# A minibinder for the chromosome partition protein Smc of Corallococcus

Target: MAKAMGGDLMIQMLQEFREMQEESKEQYARTQKALRVLRMKCRVVYRRTRVFADQVRAFSQEVDGFRDNMGEFATHVSALAKEVDGVKRVQTKMFGQMGRMLNHLADAQSTDRKRIDVLEERMDGPGEN

Starting binder: SSEKIEKFSEKYEENYEEWDEFYDRLDKFKKRFQELLDDFDNGDKDPEELKEEFEELKEEGKDLKEALEDLNKDNKDLFKEAKKLVQ

All structures and effects described here come from computation, and none from experiment.

## Aromatic side chains on the binder's helices

The binder's Tyr16 rests on the target's Phe95, and its Phe79 lies against the target's Met94, Gln97, Met98 and Met101. Suppose Tyr16Gln and Phe79Ile are introduced together: what happens to binding? It is predicted to weaken sharply. The variant cannot be placed reliably on the target, and this round cannot tell us which substitution is responsible. The starting design remains the reference for comparison.

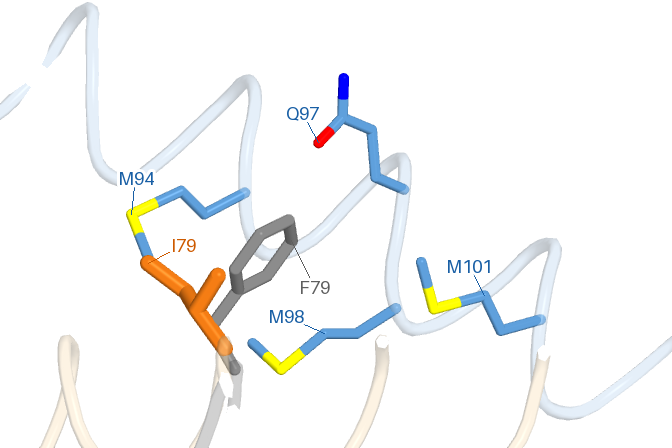
Phe79Ile, laid onto the earlier design's pose beside the target's Met94, Gln97, Met98 and Met101, with the old side chain gray, the new one orange and target residues blue. Each close-up shows one of several predicted models, with close polar atoms joined by dashes; some don't hold up in repeat predictions, and the text doesn't count them.

Now take Phe79Ile alone, at that same methionine patch. Does the variant gain or lose affinity? It loses heavily in the prediction, again without a trustworthy pose, so this substitution suffices to explain the previous round. Isoleucine is hydrophobic, but it is short and branched near the backbone, and probably cannot replace a flat ring among flexible methionines.

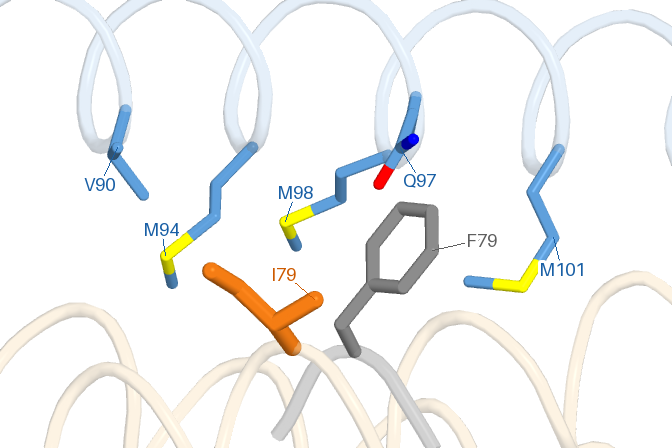
Phe79Ile with the target's Val90, Met94, Gln97, Met98 and Met101.

The binder's Phe33 sits against the target's Phe73, Ala74 and Val77. How would Phe33Tyr change engagement? Modelled engagement becomes far weaker, and no dependable complex emerges. Tyrosine adds only a hydroxyl, but this nonpolar site may offer it neither room nor a hydrogen-bonding partner. Phe33 stays.

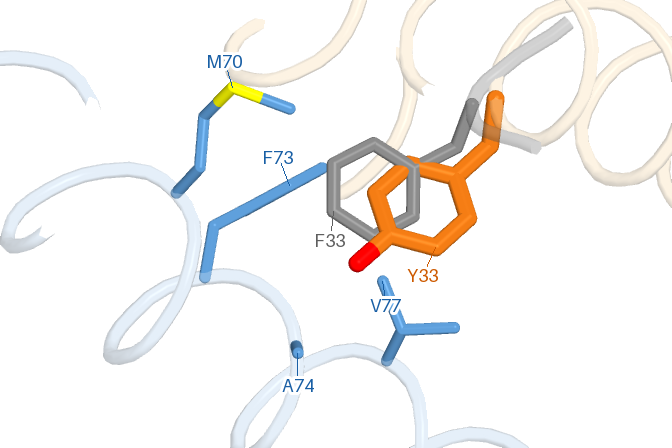
Phe33Tyr with the target's Met70, Phe73, Ala74 and Val77.

## Around the target's Phe66 and Phe95

Leu50, on the binder's second helix, touches the target's Phe66. Does Leu50Lys favour or disfavour binding? It is predicted to disfavour it. Lysine still reaches Phe66, and the binder's Pro47 now meets the target's Phe59, but the binder's Glu48 comes near the like-charged target Glu62. A plausible cost is putting a charge where leucine supplied a compact hydrophobic surface. Leu50 is kept.

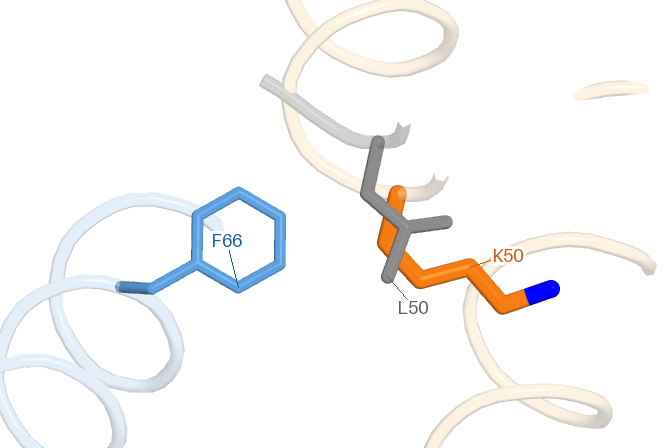
Leu50Lys with the target's Phe66.

The binder's Asn15 and Tyr16 both lean on the target's Phe95. Suppose we make Asn15Ser and Tyr16Gln: what becomes of binding? It would likely improve. Both smaller residues still touch Phe95, and the binder's Asn75 joins them. The surroundings of that ring may be less crowded, though neither substitution can be credited alone. The pair enters the reference.

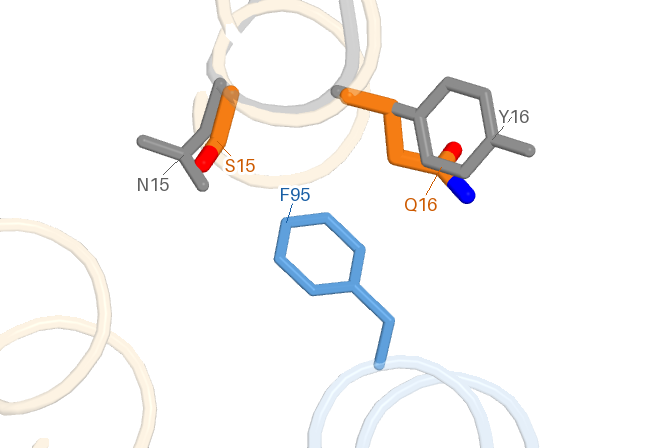
Asn15Ser and Tyr16Gln with the target's Phe95.

Pro47, early in the binder's second helix, has no lasting contact with the target. Does Pro47Leu gain or lose affinity? It gains predicted affinity and becomes the reference. Leucine reaches the target's Phe59, Glu62 and Phe66, presumably extending the hydrophobic interface. The binder's Glu48 again approaches the target's Glu62, so that unfavourable pairing need not be decisive.

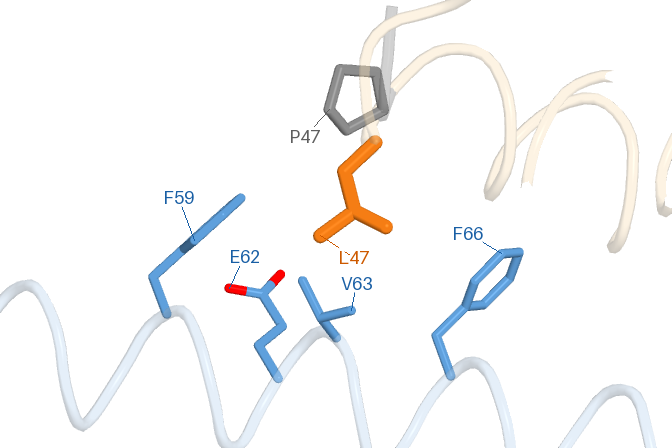
Pro47Leu with the target's Phe59, Glu62, Val63 and Phe66.

The binder's Phe54 spans the target's Phe66, Asn69, Met70 and Phe73. How would Phe54Leu alter engagement? It leaves computed engagement about the same. Leucine touches the same residues, while the binder's Leu57 picks up the target's Phe73 and its Lys58 hydrogen-bonds to the target's Asn69. A ring seems optional here, but the reference is not replaced.

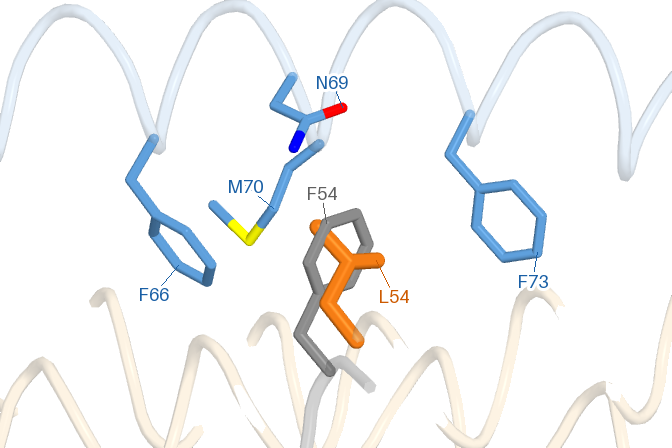
Phe54Leu with the target's Phe66, Asn69, Met70 and Phe73.

## The methionine patch and the middle of the interface

Return to the binder's Phe79, against the target's Met94, Gln97, Met98 and Met101. Is Phe79Gly favourable or unfavourable? The prediction is unfavourable, and Phe79 stays. Glycine only grazes Met98, the binder's Ala82 shifts from Met98 to Met101, and its Tyr12 leaves the target's Gly99. Losing the ring probably leaves the patch uncovered. The contacts do not explain why isoleucine, in an earlier reference, suffers the larger drop.

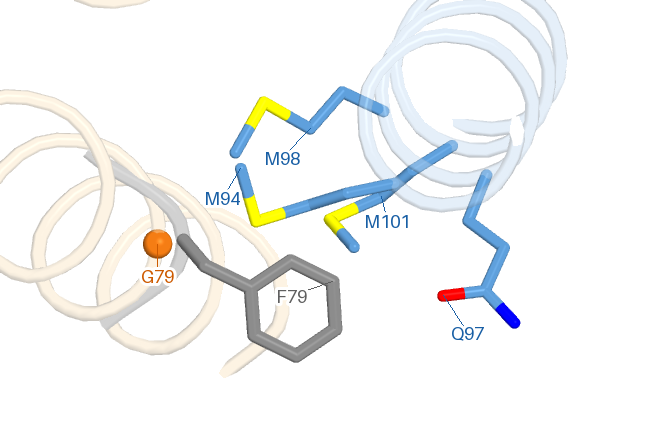
Phe79Gly with the target's Met94, Gln97, Met98 and Met101.

The binder's Leu68 lies against the target's Glu83 and Val87, while its Leu85 just brushes the target's Leu105. Suppose Leu68Lys and Leu85Ala go in together: what follows? Binding would probably weaken greatly, so both leucines remain. Lys68 forms a salt bridge with Glu83 but gives up Val87, and Ala85 stays marginal. The binder's Tyr12, Leu26 and Ala82 also lose contacts. The salt bridge may be poor payment for lost hydrophobic packing, although the substitutions are not tested separately.

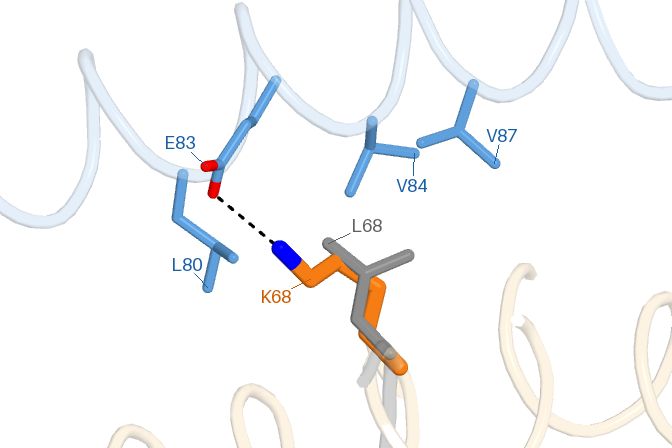
Leu68Lys with the target's Leu80, Glu83, Val84 and Val87.

The binder's Leu26 touches the target's Leu80 and Val84, its Phe54 covers the patch from Phe66 to Phe73, and its Gly61 scarcely reaches Leu80. Is affinity gained or lost with Leu26Ala, Phe54Leu and Gly61His? The model predicts a gain, and all three join the reference.

Ala26 only skims Val84 and Leu54 lets go of Met70, but His61 lies against the target's Phe73, His76 and Leu80. The binder's Phe29 now reaches Leu80, its Phe33 reaches Met70, and its Gln16 hydrogen-bonds to the target's Gln91, while its Asn75 leaves Phe95. Histidine may fill space that glycine left empty, with alanine making room nearby, but the gain belongs to the combination.

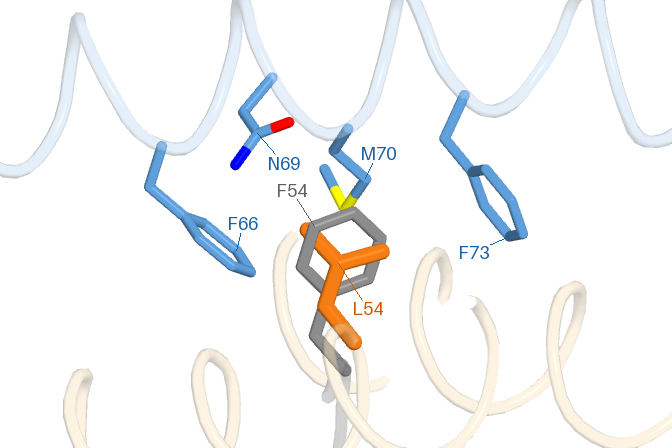
Phe54Leu with the target's Phe66, Asn69, Met70 and Phe73.

Now the binder's Leu54 touches the target's Phe66, Asn69 and Phe73, its Lys58 hydrogen-bonds to Asn69 and leans on Phe73, and its Leu85 grazes Leu105. How would Leu54Phe, Lys58Leu and Leu85Tyr affect engagement? Predicted engagement hardly moves, and the reference stands. Phe54 regains Met70 as the binder's Phe33 loses it, Leu58 keeps Phe73 without the hydrogen bond, and Tyr85 remains peripheral. These positions look tolerant, unless opposing effects cancel.

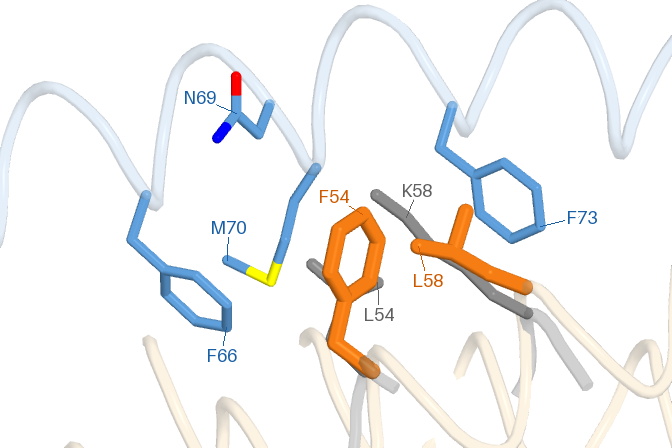
Leu54Phe and Lys58Leu with the target's Phe66, Asn69, Met70 and Phe73.

The binder's Tyr23 rests on the target's Val84 and Lys88 and hydrogen-bonds to its Gln91. Would Tyr23Pro help or hinder binding? It is expected to hinder it severely, and Tyr23 is retained. Proline makes no sustained target contact, and the binder's Gln16 also loses its bond to Gln91. New bonds to Gln91 from the binder's Asn72 and Asn75 do not compensate. Proline lacks the backbone amide hydrogen that a helix needs, so distortion may compound the loss of the ring.

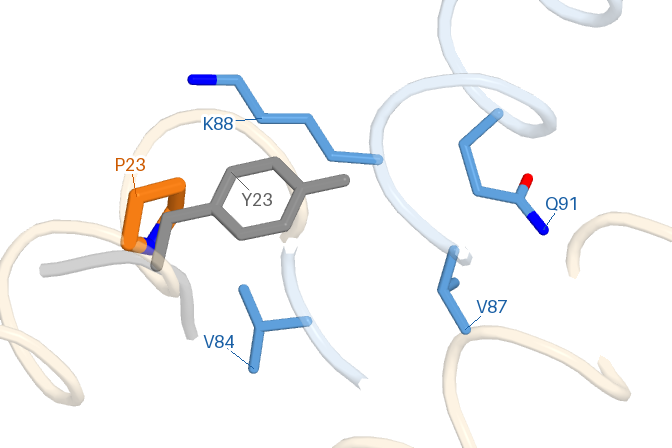
Tyr23Pro with the target's Val84, Val87, Lys88 and Gln91.

Consider again the binder's Phe79, among the target's methionines and Gln97. Suppose it becomes Phe79Tyr: what happens to binding? Probably little at all, so the reference keeps phenylalanine. Tyrosine preserves the packing on Met94, Met98 and Met101 and hydrogen-bonds to Gln97. Together with the isoleucine and glycine rounds, this suggests that the ring is what matters. A hydroxyl may be acceptable here, unlike at binder position 33, because a polar partner is within reach.

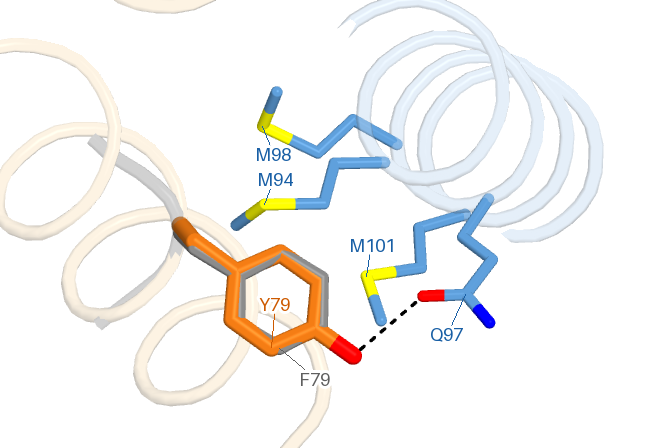
Phe79Tyr with the target's Met94, Gln97, Met98 and Met101.

## Along the binder's second helix

In the current reference, the binder's Leu47 contacts the target's Glu62 and Phe66. Does Leu47Phe gain or lose affinity? Neither: predicted affinity is essentially unchanged, and leucine stays. The ring additionally reaches the target's Phe59 and Val63, while the binder's Phe33 loses Met70. Leucine may already supply most of the benefit available here.

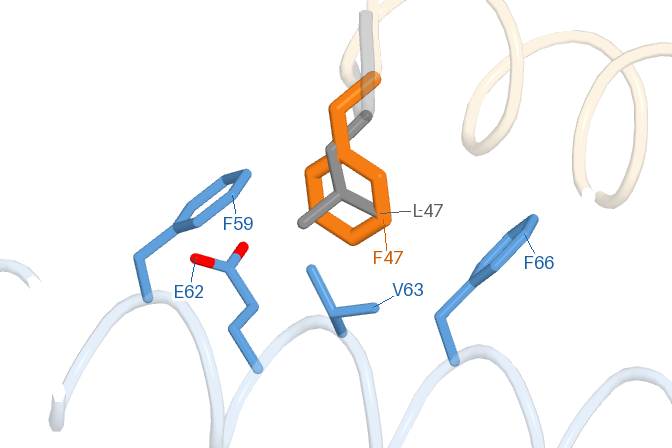
Leu47Phe with the target's Phe59, Glu62, Val63 and Phe66.

The binder's Leu57 touches the target's Phe73. How would Leu57Val change engagement? Modelled engagement stays much the same, and the substitution is not adopted. Valine still meets Phe73, though the binder's Phe33 and Leu36 lose the target's Met70. Other binder residues also surround Phe73, which may make a shorter side chain affordable.

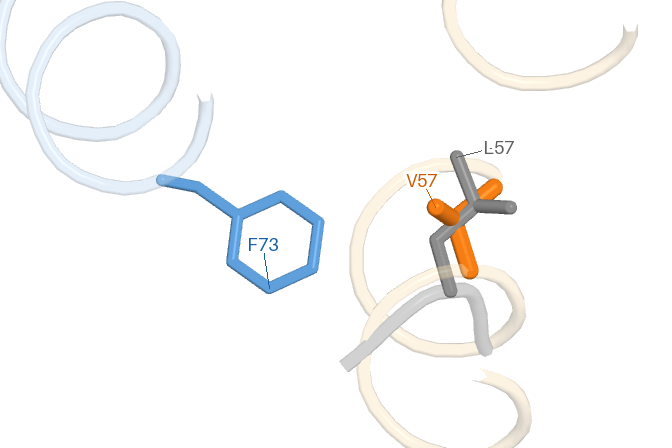
Leu57Val with the target's Phe73.

With the binder's Leu57 on the target's Phe73 and its Leu64 on the target's Leu80, does pairing Leu57Ile with Leu64Ala favour or disfavour binding? In the prediction it does neither, and the reference holds. Isoleucine keeps Phe73, while alanine nearly loses Leu80. The binder's Phe29 and His61 also cover Leu80, perhaps leaving Leu64 dispensable.

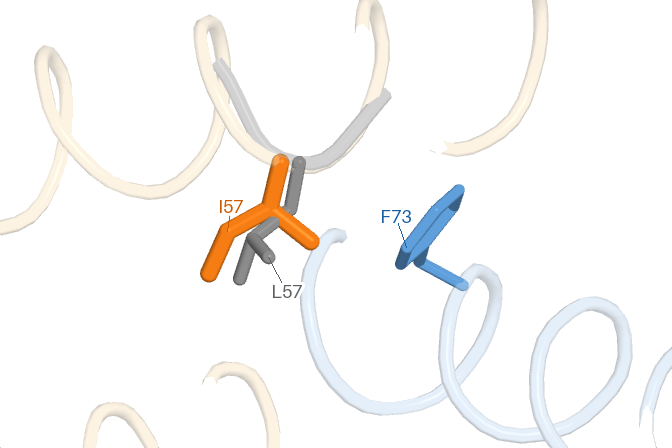
Leu57Ile with the target's Phe73.

The binder's Asn75 touches the target's Met94. Suppose Asn75Phe is introduced: what happens to binding? Little change is expected, and asparagine stays. The ring spreads over the target's Gln91, Met94, Phe95 and Met98, but the binder's Gln16 and Tyr23 both lose their hydrogen bonds to Gln91. Added packing may simply be traded against those polar contacts.

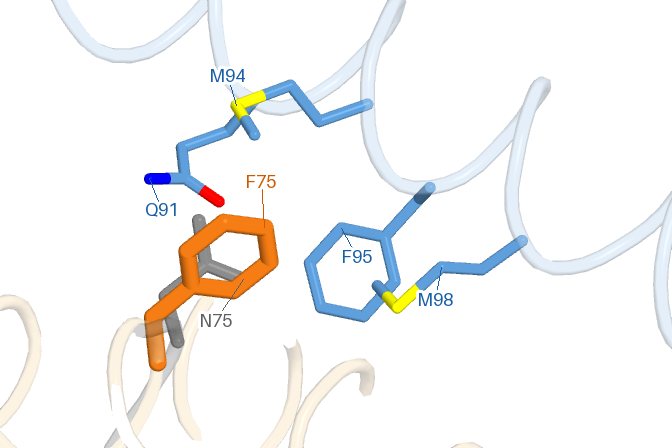
Asn75Phe with the target's Gln91, Met94, Phe95 and Met98.

## Near the target's Asn69 and Gln91

The binder's Lys30 brushes the target's Ala81, its Leu57 and Lys58 touch Phe73, and Lys58 also hydrogen-bonds to Asn69. Do Lys30Gln, Leu57Ile and Lys58Glu together raise or lower affinity? Computed affinity stays about level, and none is carried forward. Gln30 only skims the target's Val77 and Ala81, while Ile57 and Glu58 keep Phe73. The bond to Asn69 disappears, as it does with Leu58, so it seems to contribute little.

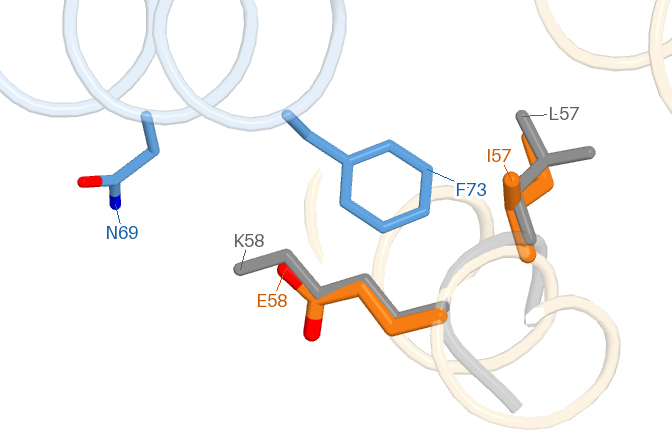
Lys58Glu and Leu57Ile with the target's Asn69 and Phe73.

The binder's Gln16 lies on the target's Phe95 and hydrogen-bonds to its Gln91. How would Gln16Asp change engagement? Predicted engagement is about unchanged, so glutamine remains. Aspartate keeps Phe95 but loses the hydrogen bond, and the binder's Ser9 and Leu78 slip off the target's Leu102 and Phe95, respectively. This position appears to need neither a ring nor that bond.

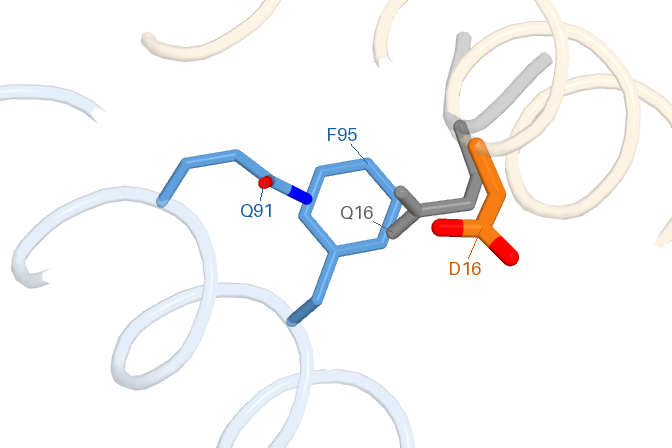
Gln16Asp with the target's Gln91 and Phe95.

## The interface as a whole

The best design carries Asn15Ser, Tyr16Gln, Leu26Ala, Pro47Leu, Phe54Leu and Gly61His. It is predicted to bind far better than the starting design, and its interface is modelled with confidence.

Final binder: SSEKIEKFSEKYEESQEEWDEFYDRADKFKKRFQELLDDFDNGDKDLEELKEELEELKEEHKDLKEALEDLNKDNKDLFKEAKKLVQ

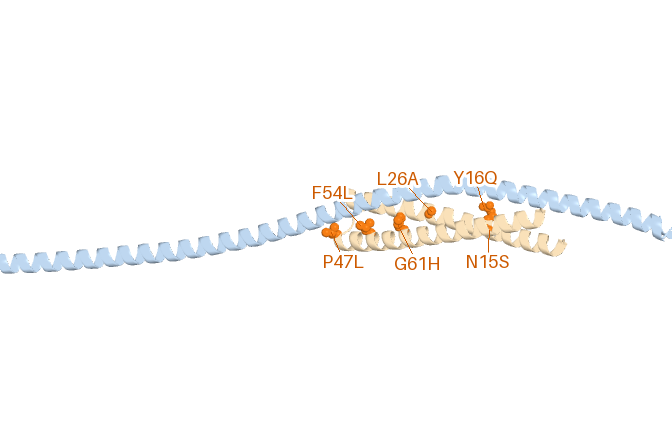
The final complex, with the target pale blue, the binder pale orange and side chains that differ from the start as orange spheres.

So what does this target want? The predictions favour continuous cover of its long hydrophobic helical face. On the binder, that means phenylalanine or tyrosine at 79 against the target's methionines, phenylalanine at 33 beside its Phe73 and Val77, and tyrosine at 23 by its Val84 and Gln91. Around the target's Phe66, they favour leucine at binder position 50 and either leucine or phenylalanine at 47 and 54. The binder's Tyr12, Trp19, Phe29 and Phe40 also make broad contacts, but are never varied.

Smaller polar residues at binder positions 15 and 16 are favoured as a pair, as is His61 in company with Ala26 and Leu54. Positions 57, 58, 64 and 75 appear forgiving, and extra contacts alone do not guarantee a gain. The predictions argue against removing the ring at 79, adding a hydroxyl at 33, placing proline at 23, and putting lysine at 50 or, less certainly, at 68, even when it gains a salt bridge.